Client: The target is a MoaD/ThiS family protein from Nevskia.

Target sequence: MSYIGTMRITVECYGASQRWCGAELVSLDLGETATVADALGRLAERYPELALRRDTVAVAIGDEIVASGRTLAEDERIALIPPVSGG

Starting binder sequence: SNMTPAEISHNLKIGYSTKDTNESVLAALEAKAAAGGASDADEEKMKSIRKTLKKIKKLLVRLEAKA

Modelled complex:
């Protein structure tokens, strides 16, 4: 197995992040011990507008905002909650 | 892992900033719609903002419980 990620997560993009990522839902393949910070880093590599604004984005799992060091698991769904801007 | 008090404070700041920004934009769009001027794009934006507000309000309730 290459060796890219062996864990898949889903990113649900809220508000302006839908435009930044071009979709409501984005799949990421990550290493088995990846954290929220790692997921944000991968998204920032893919989406320049997110990269510019990543410090203003909250990340949630379920009904909880989570720390950047939170370890992710297979099939987890994370939500990106950015400040809305006109568009 | 559990958030530190500093992380909780930071995420509260982000959360309330996001909530306040979304509420402000929504109010302006709702006023535009009430005057009969909202485009289809405006209506889609209002729908997206309402979804975001529902989510962030829940998150803030949970986060305040930890503060």
């Amino acid at each position: 197995m290459s060796y890219i990620g062996t864990m898949r997560i889903t990113v649900e993009c809220y508000g302006a992040s839908q435009r930044w990522c071009g979709a409501e839902l984005v799949s990421l393949d990550l290493g088995e011990t990846a954290t929220v910070a790692d997921a944000l880093g991968r998204l920032a590599e893919r989406y320049p507008e997110l990269a510019l604004r990543r410090d203003t984005v909250a990340v949630a799992i379920g009904d909880e905002i989570v720390a950047s060091g939170r370890t992710l698991a297979e099939d987890e769904r994370i939500a990106l909650i950015p400040p809305v801007s006109g568009g | 892992s559990n958030m530190t008090p500093a992380e909780i404070s930071h995420n509260l700041k982000i959360g309330y900033s996001t909530k306040d920004t979304n509420e402000s934009v929504l109010a302006a769009l709702e006023a535009k719609a009430a005057a009969g001027g909202a485009s289809d794009a405006d209506e889609e934006k209002m729908k997206s903002i309402r979804k975001t507000l529902k989510k962030i309000k829940k998150l803030l309730v949970r986060l305040e419980a930890k503060a």

Consultant: All the structures and binding effects discussed here come from computation, and none from measurement.

Client: Trial 1 changes the binder's K to I at position 66. What happens?

Consultant: The prediction is essentially unchanged, so the starting design remains the reference, meaning the best design so far. K66, on the binder's second helix, forms a salt bridge with target E64, while isoleucine finds no lasting contact. That bridge appears dispensable here.

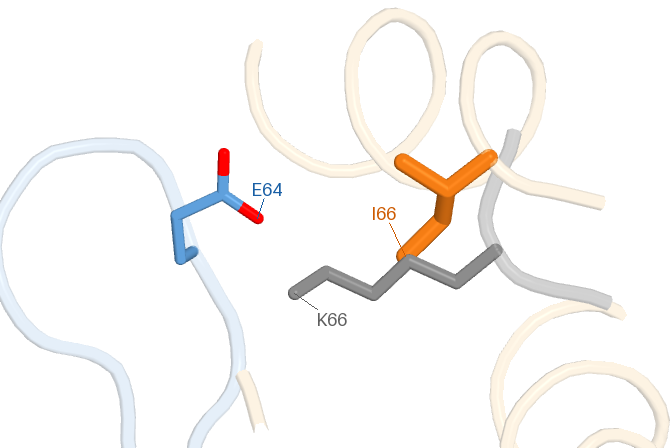
K to I at position 66 is shown with target E64, with the old side chain gray, the new one orange and target residues blue. Throughout, dashed lines are the polar contacts of just the one model drawn; a bond that most other predictions lack is treated as absent in the text.

Client: Trial 2 combines K to L at position 45 with S to E at position 48. How does it fare?

Consultant: It comes out ahead in the prediction and becomes the reference. On the second helix, K45 only grazes target G86 and G87, and L45 has no stable contact. S48 brushes target G15 and Q18, whereas E48 rests against G15 and forms a salt bridge with target R19. That charge pairing is a plausible reason for the gain, though neither substitution is tested alone.

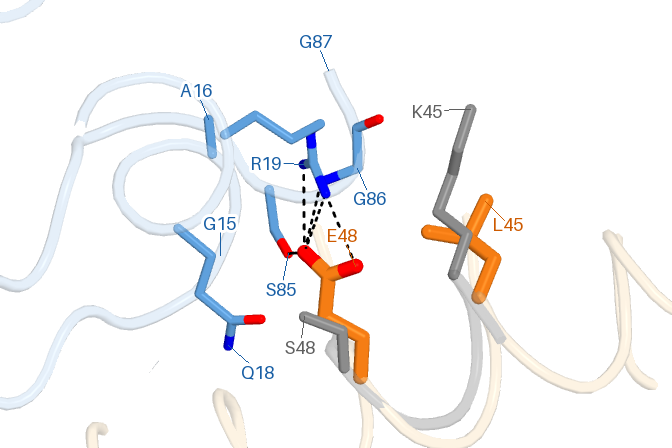
S to E at position 48 and K to L at position 45 are shown with target G15, Q18, R19, G86 and G87.

Client: What about trial 3, E to K at position 7?

Consultant: It ranks far lower and is dropped. E7, on the binder's first helix, has no consistent target contact, and the variant cannot be placed on the target with confidence. The contacts do not explain why this charge reversal costs so much.

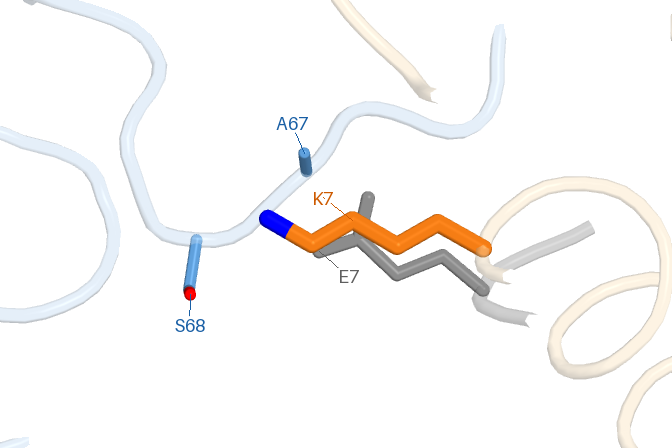
E to K at position 7 is shown with target A67 and S68.

Client: Trial 4 makes N to L at position 11, N to H at position 22, T to I at position 52 and A to S at position 67. What is the result?

Consultant: The modelled interaction gets stronger, and all four substitutions enter the reference. On the first helix, L11 lies against target I65 as N11 does, and H22 reaches target P83 and V84, where N22 has no regular partner. On the second, T52 skims target Y14 and G15, while I52 nestles against Y14, I81 and P82, a nonpolar surface suited to isoleucine. Neither residue at the binder's terminal position 67 holds a contact. Elsewhere, binder V25 gains target V84 and binder M3 loses target I65. No single substitution can take the credit.

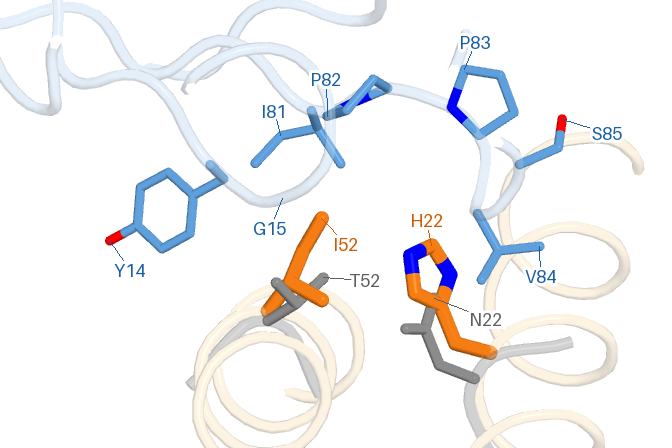
T to I at position 52 and N to H at position 22 are shown with target Y14, I81, P82, P83 and V84.

Client: Trial 5 is K to S at position 58. Where does it land?

Consultant: It comes out behind in the prediction, so K58 stays. At this second-helix position, both lysine and serine only brush target D63. Losing a positive charge near that aspartate may matter, but the contacts show no clear cause.

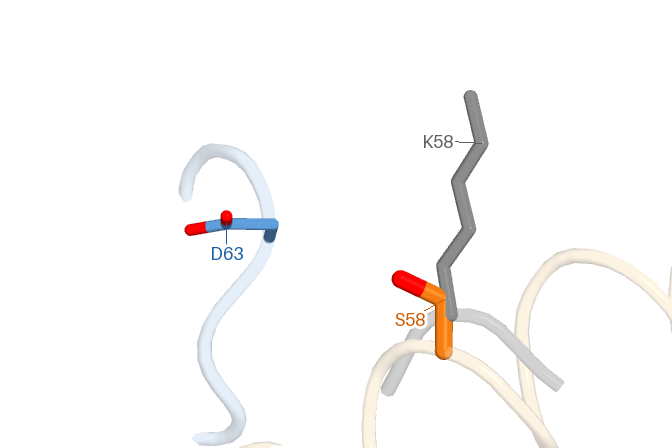
K to S at position 58 is shown with target D63.

Client: And trial 6, E to K at position 48 with R to L at position 62?

Consultant: The pair is expected to hurt badly and is discarded. In the reference, binder E48 pairs with target R19, while binder R62 leans on target D63 and E64 and forms a salt bridge with the latter. The variant has no reliable bound arrangement. Lysine could repel R19, and leucine cannot form a salt bridge, but their effects cannot be separated.

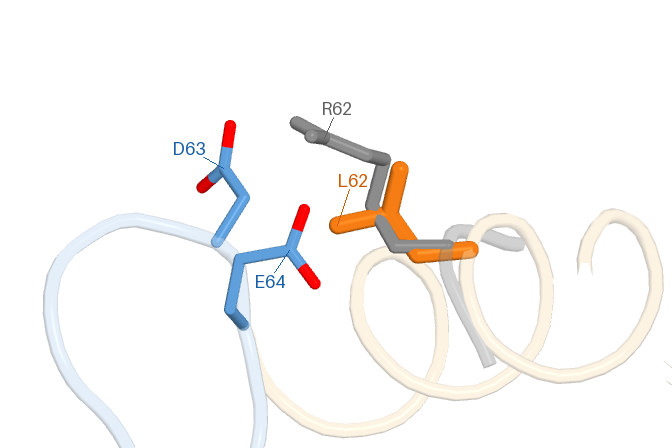
R to L at position 62 is shown with target D63 and E64, with the variant overlaid on the earlier design's pose.

Client: How does trial 7, K to A at position 55, compare?

Consultant: It ranks far below the reference, which keeps its lysine. From the second helix, K55 lies against target Y14 and hydrogen-bonds to the backbone of target G62. With alanine, the binder's placement becomes uncertain, probably because a methyl group supplies neither the long nonpolar stem nor the hydrogen-bonding tip.

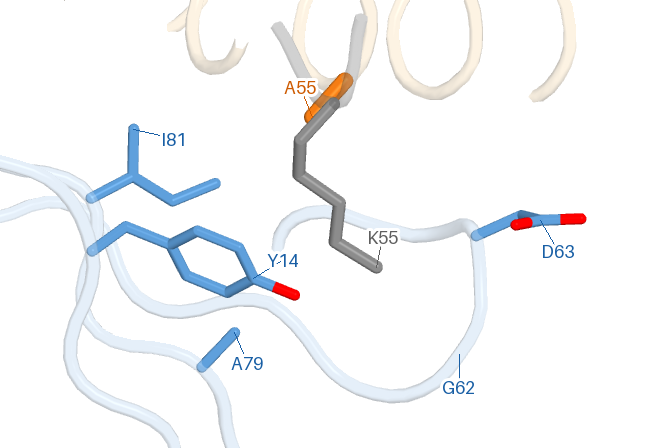
K to A at position 55 is shown with target Y14, G62 and I81.

Client: Trial 8 makes H to W at position 22. What follows?

Consultant: It falls far behind in the prediction, and H22 stays. Histidine sits against target P83 and V84, while the tryptophan variant yields no dependable bound structure. The larger ring may not fit beside this target loop.

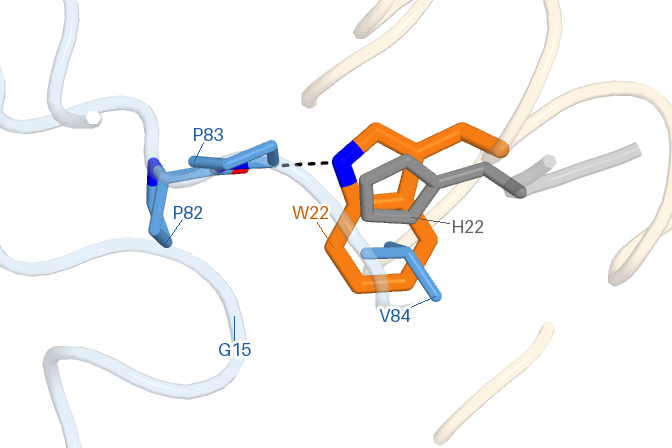
H to W at position 22 is shown with target P82, P83 and V84.

Client: What does T to D at position 21 do in trial 9?

Consultant: It is expected to help, and joins the reference. T21, on the first helix, touches target V84. Aspartate keeps that contact and adds a hydrogen bond to the V84 backbone, which plausibly anchors the loop. Other contacts shift too: binder L11 gains target A67 and binder K55 gains target I81, while binder I52 loses target P82, and binder I56 and L59 lose their packing against I81.

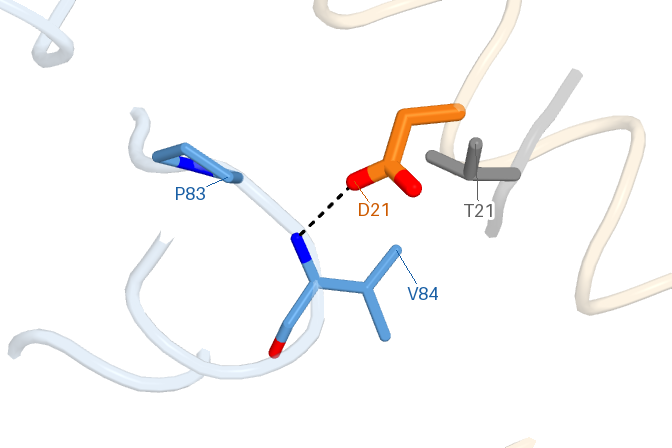
T to D at position 21 is shown with target P83 and V84.

Client: Trial 10 is R to Y at position 62. How does that go?

Consultant: The modelled interaction gets much weaker, so R62 is retained. Tyrosine rests on target E64 without arginine's salt bridge. Binder K58 picks up target D63, but binder D21 loses its hydrogen bond, and binder L11 and K55 part from target A67 and I81 respectively. The bulky ring may be shifting the whole binder.

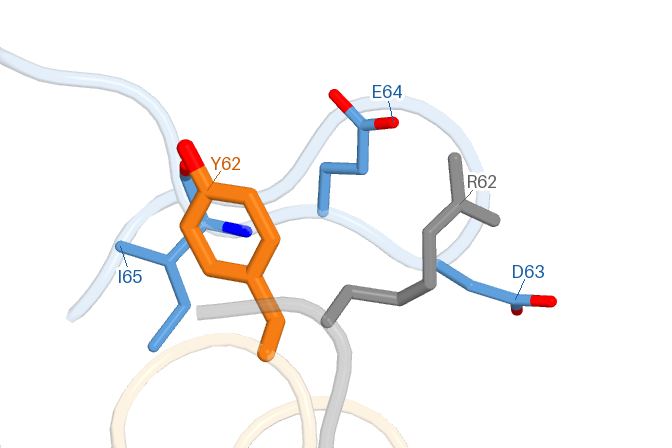
R to Y at position 62 is shown with target D63, E64 and I65.

Client: And T to I at position 18, in trial 11?

Consultant: It comes out far ahead in the prediction and becomes the reference. T18, on the first helix, makes only glancing contact with target T56, I81 and P82. Isoleucine settles against target A58, I81 and P82. Trading a hydroxyl for a longer hydrocarbon branch appears to fill this hydrophobic patch better.

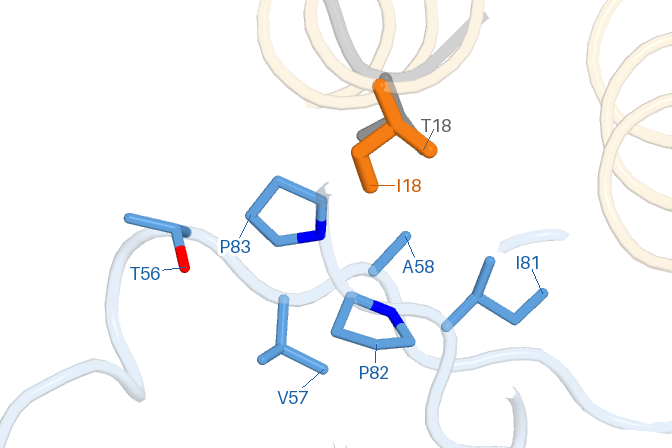
T to I at position 18 is shown with target T56, A58, I81 and P82.

Client: Trial 12 makes D to L at position 21. What is the effect?

Consultant: It ranks lower, and D21 stays. Leucine only skims target P83 and V84, and its side chain cannot hydrogen-bond to the V84 backbone. Binder K55 also trades target I81 for a bond to the backbone of target G62. Since aspartate outranks both threonine and leucine, its hydrogen bond seems to matter.

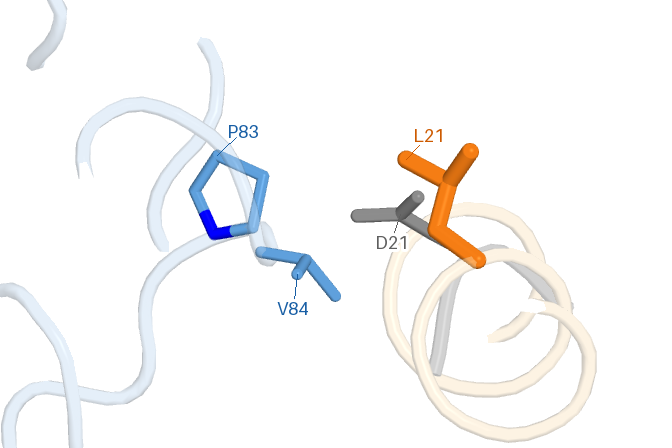
D to L at position 21 is shown with target P83 and V84.

Client: Trial 13 pairs I to E at position 18 with I to M at position 52. How does it rank?

Consultant: Far lower, so neither is kept. Binder E18 hydrogen-bonds to the backbone of target A58 and contacts I81, P82 and P83. Binder M52 keeps target Y14 and, along with binder I56, gains target I81. However, binder E48 loses target G15 and R19. Putting a charge in a nonpolar patch may cost more than a hydrogen bond repays, though methionine could share the blame.

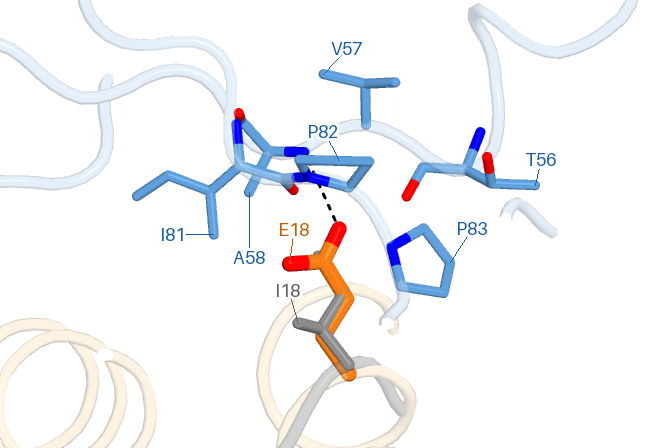
I to E at position 18 is shown with target A58, I81, P82 and P83.

Client: Trial 14 has H to M at position 22, E to H at position 48, I to Y at position 56 and L to N at position 59. What happens?

Consultant: The modelled interaction becomes far weaker, and the reference stands. M22 keeps target V84 but loses P83, and H48 gives up target G15 and R19. On the second helix, Y56 presses against target A58, I65 and I81, where I56 merely grazes the latter two. N59 retains target D63 and I65 but loses A60 and E64. Binder I18 and D21 gain contacts, yet binder K55 leaves target Y14 and I81. The setback cannot be assigned to one substitution.

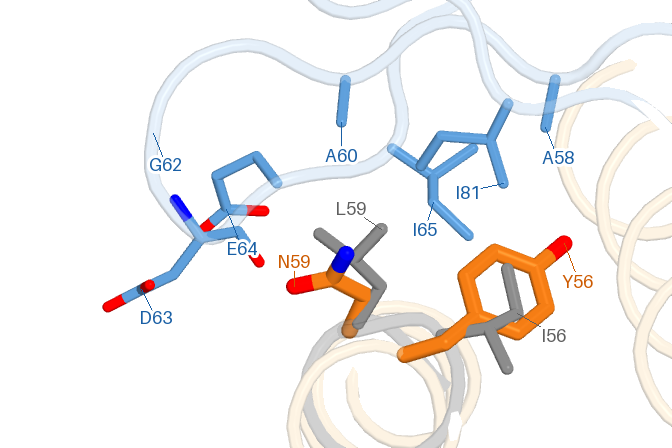
L to N at position 59 and I to Y at position 56 are shown with target A58, A60, D63, E64, I65 and I81.

Client: What about trial 15, H to N at position 22?

Consultant: It ranks about level, so the reference keeps H22. Asparagine holds on to target V84 and exchanges the P83 contact for a hydrogen bond to the backbone of target P82, while nearby packing rearranges. Restoring the starting residue costs nothing evident here, which suggests that trial 4's gain comes from its other substitutions.

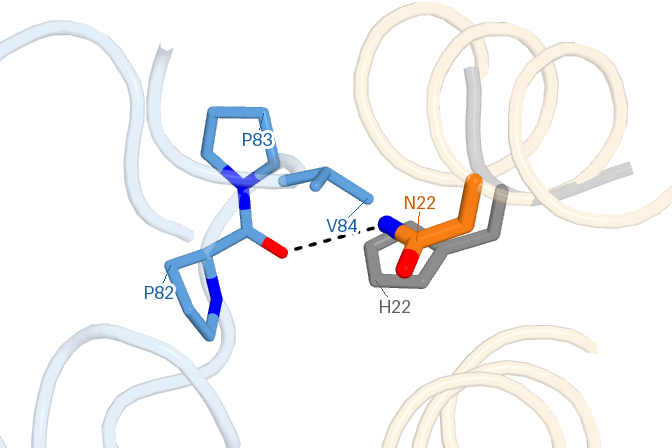
H to N at position 22 is shown with target P82, P83 and V84.

Client: Trial 16 combines I to F at position 18 with L to V at position 63. How does it fare?

Consultant: It is expected to hurt greatly and is set aside. Binder I18 fits against target A58, I81 and P82, while binder L63, on the second helix, hardly reaches target I65. The variant cannot be positioned reliably. Phenylalanine may be too large for the patch, but a contribution from valine cannot be excluded.

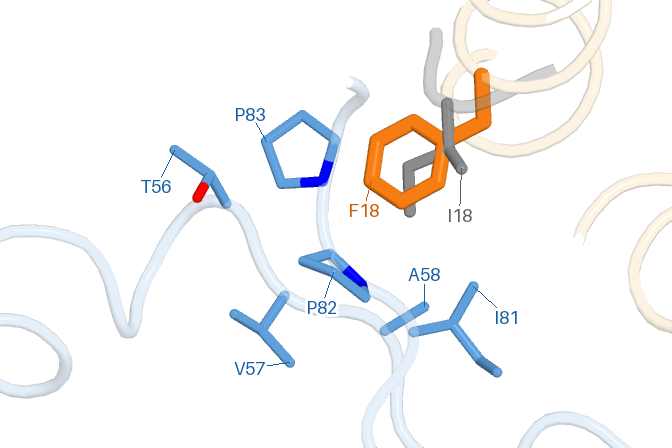
I to F at position 18 is shown with target A58, I81 and P82.

Client: Trial 17 is R to N at position 62. Where does it land?

Consultant: The prediction hardly moves, and R62 stays. Asparagine replaces the salt bridge to target E64 with a hydrogen bond to the backbone of target D63, and binder K55 gains one to the backbone of target G62. A positive charge therefore seems optional here, and the lost salt bridge alone is unlikely to explain tyrosine's result.

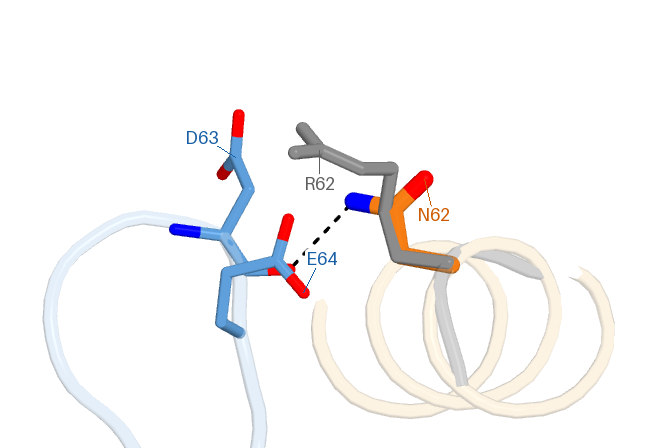
R to N at position 62 is shown with target D63 and E64.

Client: Trial 18 makes H to S at position 22 and L to A at position 59. What is the result?

Consultant: The modelled interaction is about as strong as before, and the reference is unchanged. S22 loses target P83 and only brushes V84. A59 keeps target I65 but gives up A60, D63 and E64. Meanwhile, binder I18 gains target P83, and binder D21 hydrogen-bonds to the backbone and side chain of target S85. These gains may offset the lost packing.

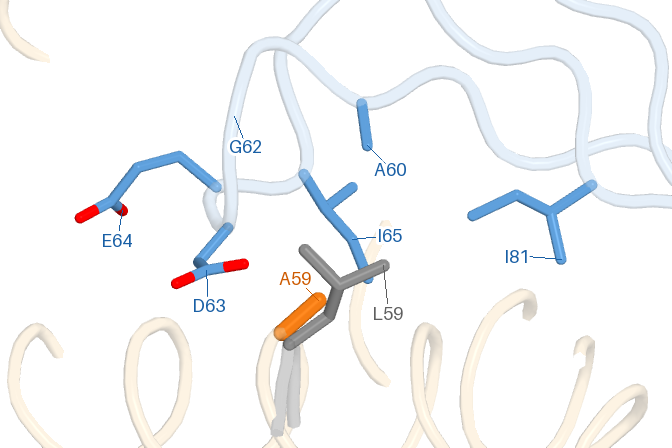
L to A at position 59 is shown with target A60, D63, E64 and I65.

Client: Which design is best overall?

Consultant: The one from trial 11, which ranks far above the start and has a confidently predicted interface. It carries L45 and E48 from trial 2, L11, H22, I52 and S67 from trial 4, D21 from trial 9, and I18.

Final binder sequence: SNMTPAEISHLLKIGYSIKDDHESVLAALEAKAAAGGASDADEELMKEIRKILKKIKKLLVRLEAKS

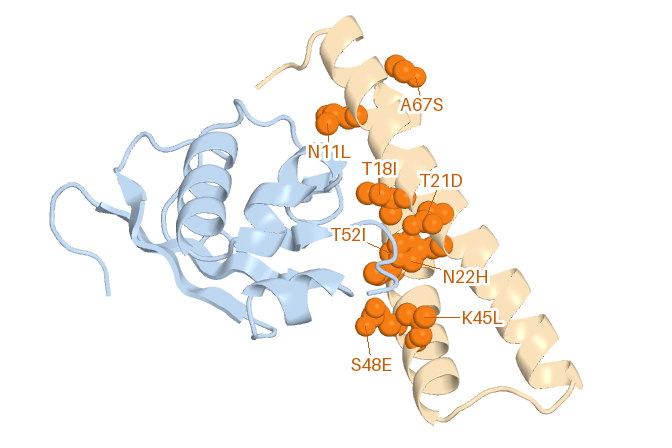
The whole final complex is shown with the target pale blue, the binder pale orange and side chains that differ from the start as orange spheres.

Client: So what does this target want from a binder?

Consultant: The predictions favor two helices that combine hydrophobic packing with well-placed polar groups. On the first, they favor a medium-sized aliphatic residue, I18, against target A58, I81 and P82, and a hydrogen-bond acceptor, D21, at the backbone of target V84. On the second, they favor the long K55 beside target Y14, and K58 near target D63. Binder E48 opposite target R19, I52 on target Y14 and L11 on target I65 also look useful, though their support comes only from combined substitutions.

The predictions tolerate histidine or asparagine at binder position 22, arginine or asparagine at 62, isoleucine at 66, and alanine at 59 alongside serine at 22. They disfavor tryptophan at 22, tyrosine at 62, leucine at 21, alanine at 55, serine at 58 and, for unclear reasons, lysine at 7. On the less direct evidence of paired substitutions, they also argue against a positive charge at 48 and an acidic or aromatic side chain at 18.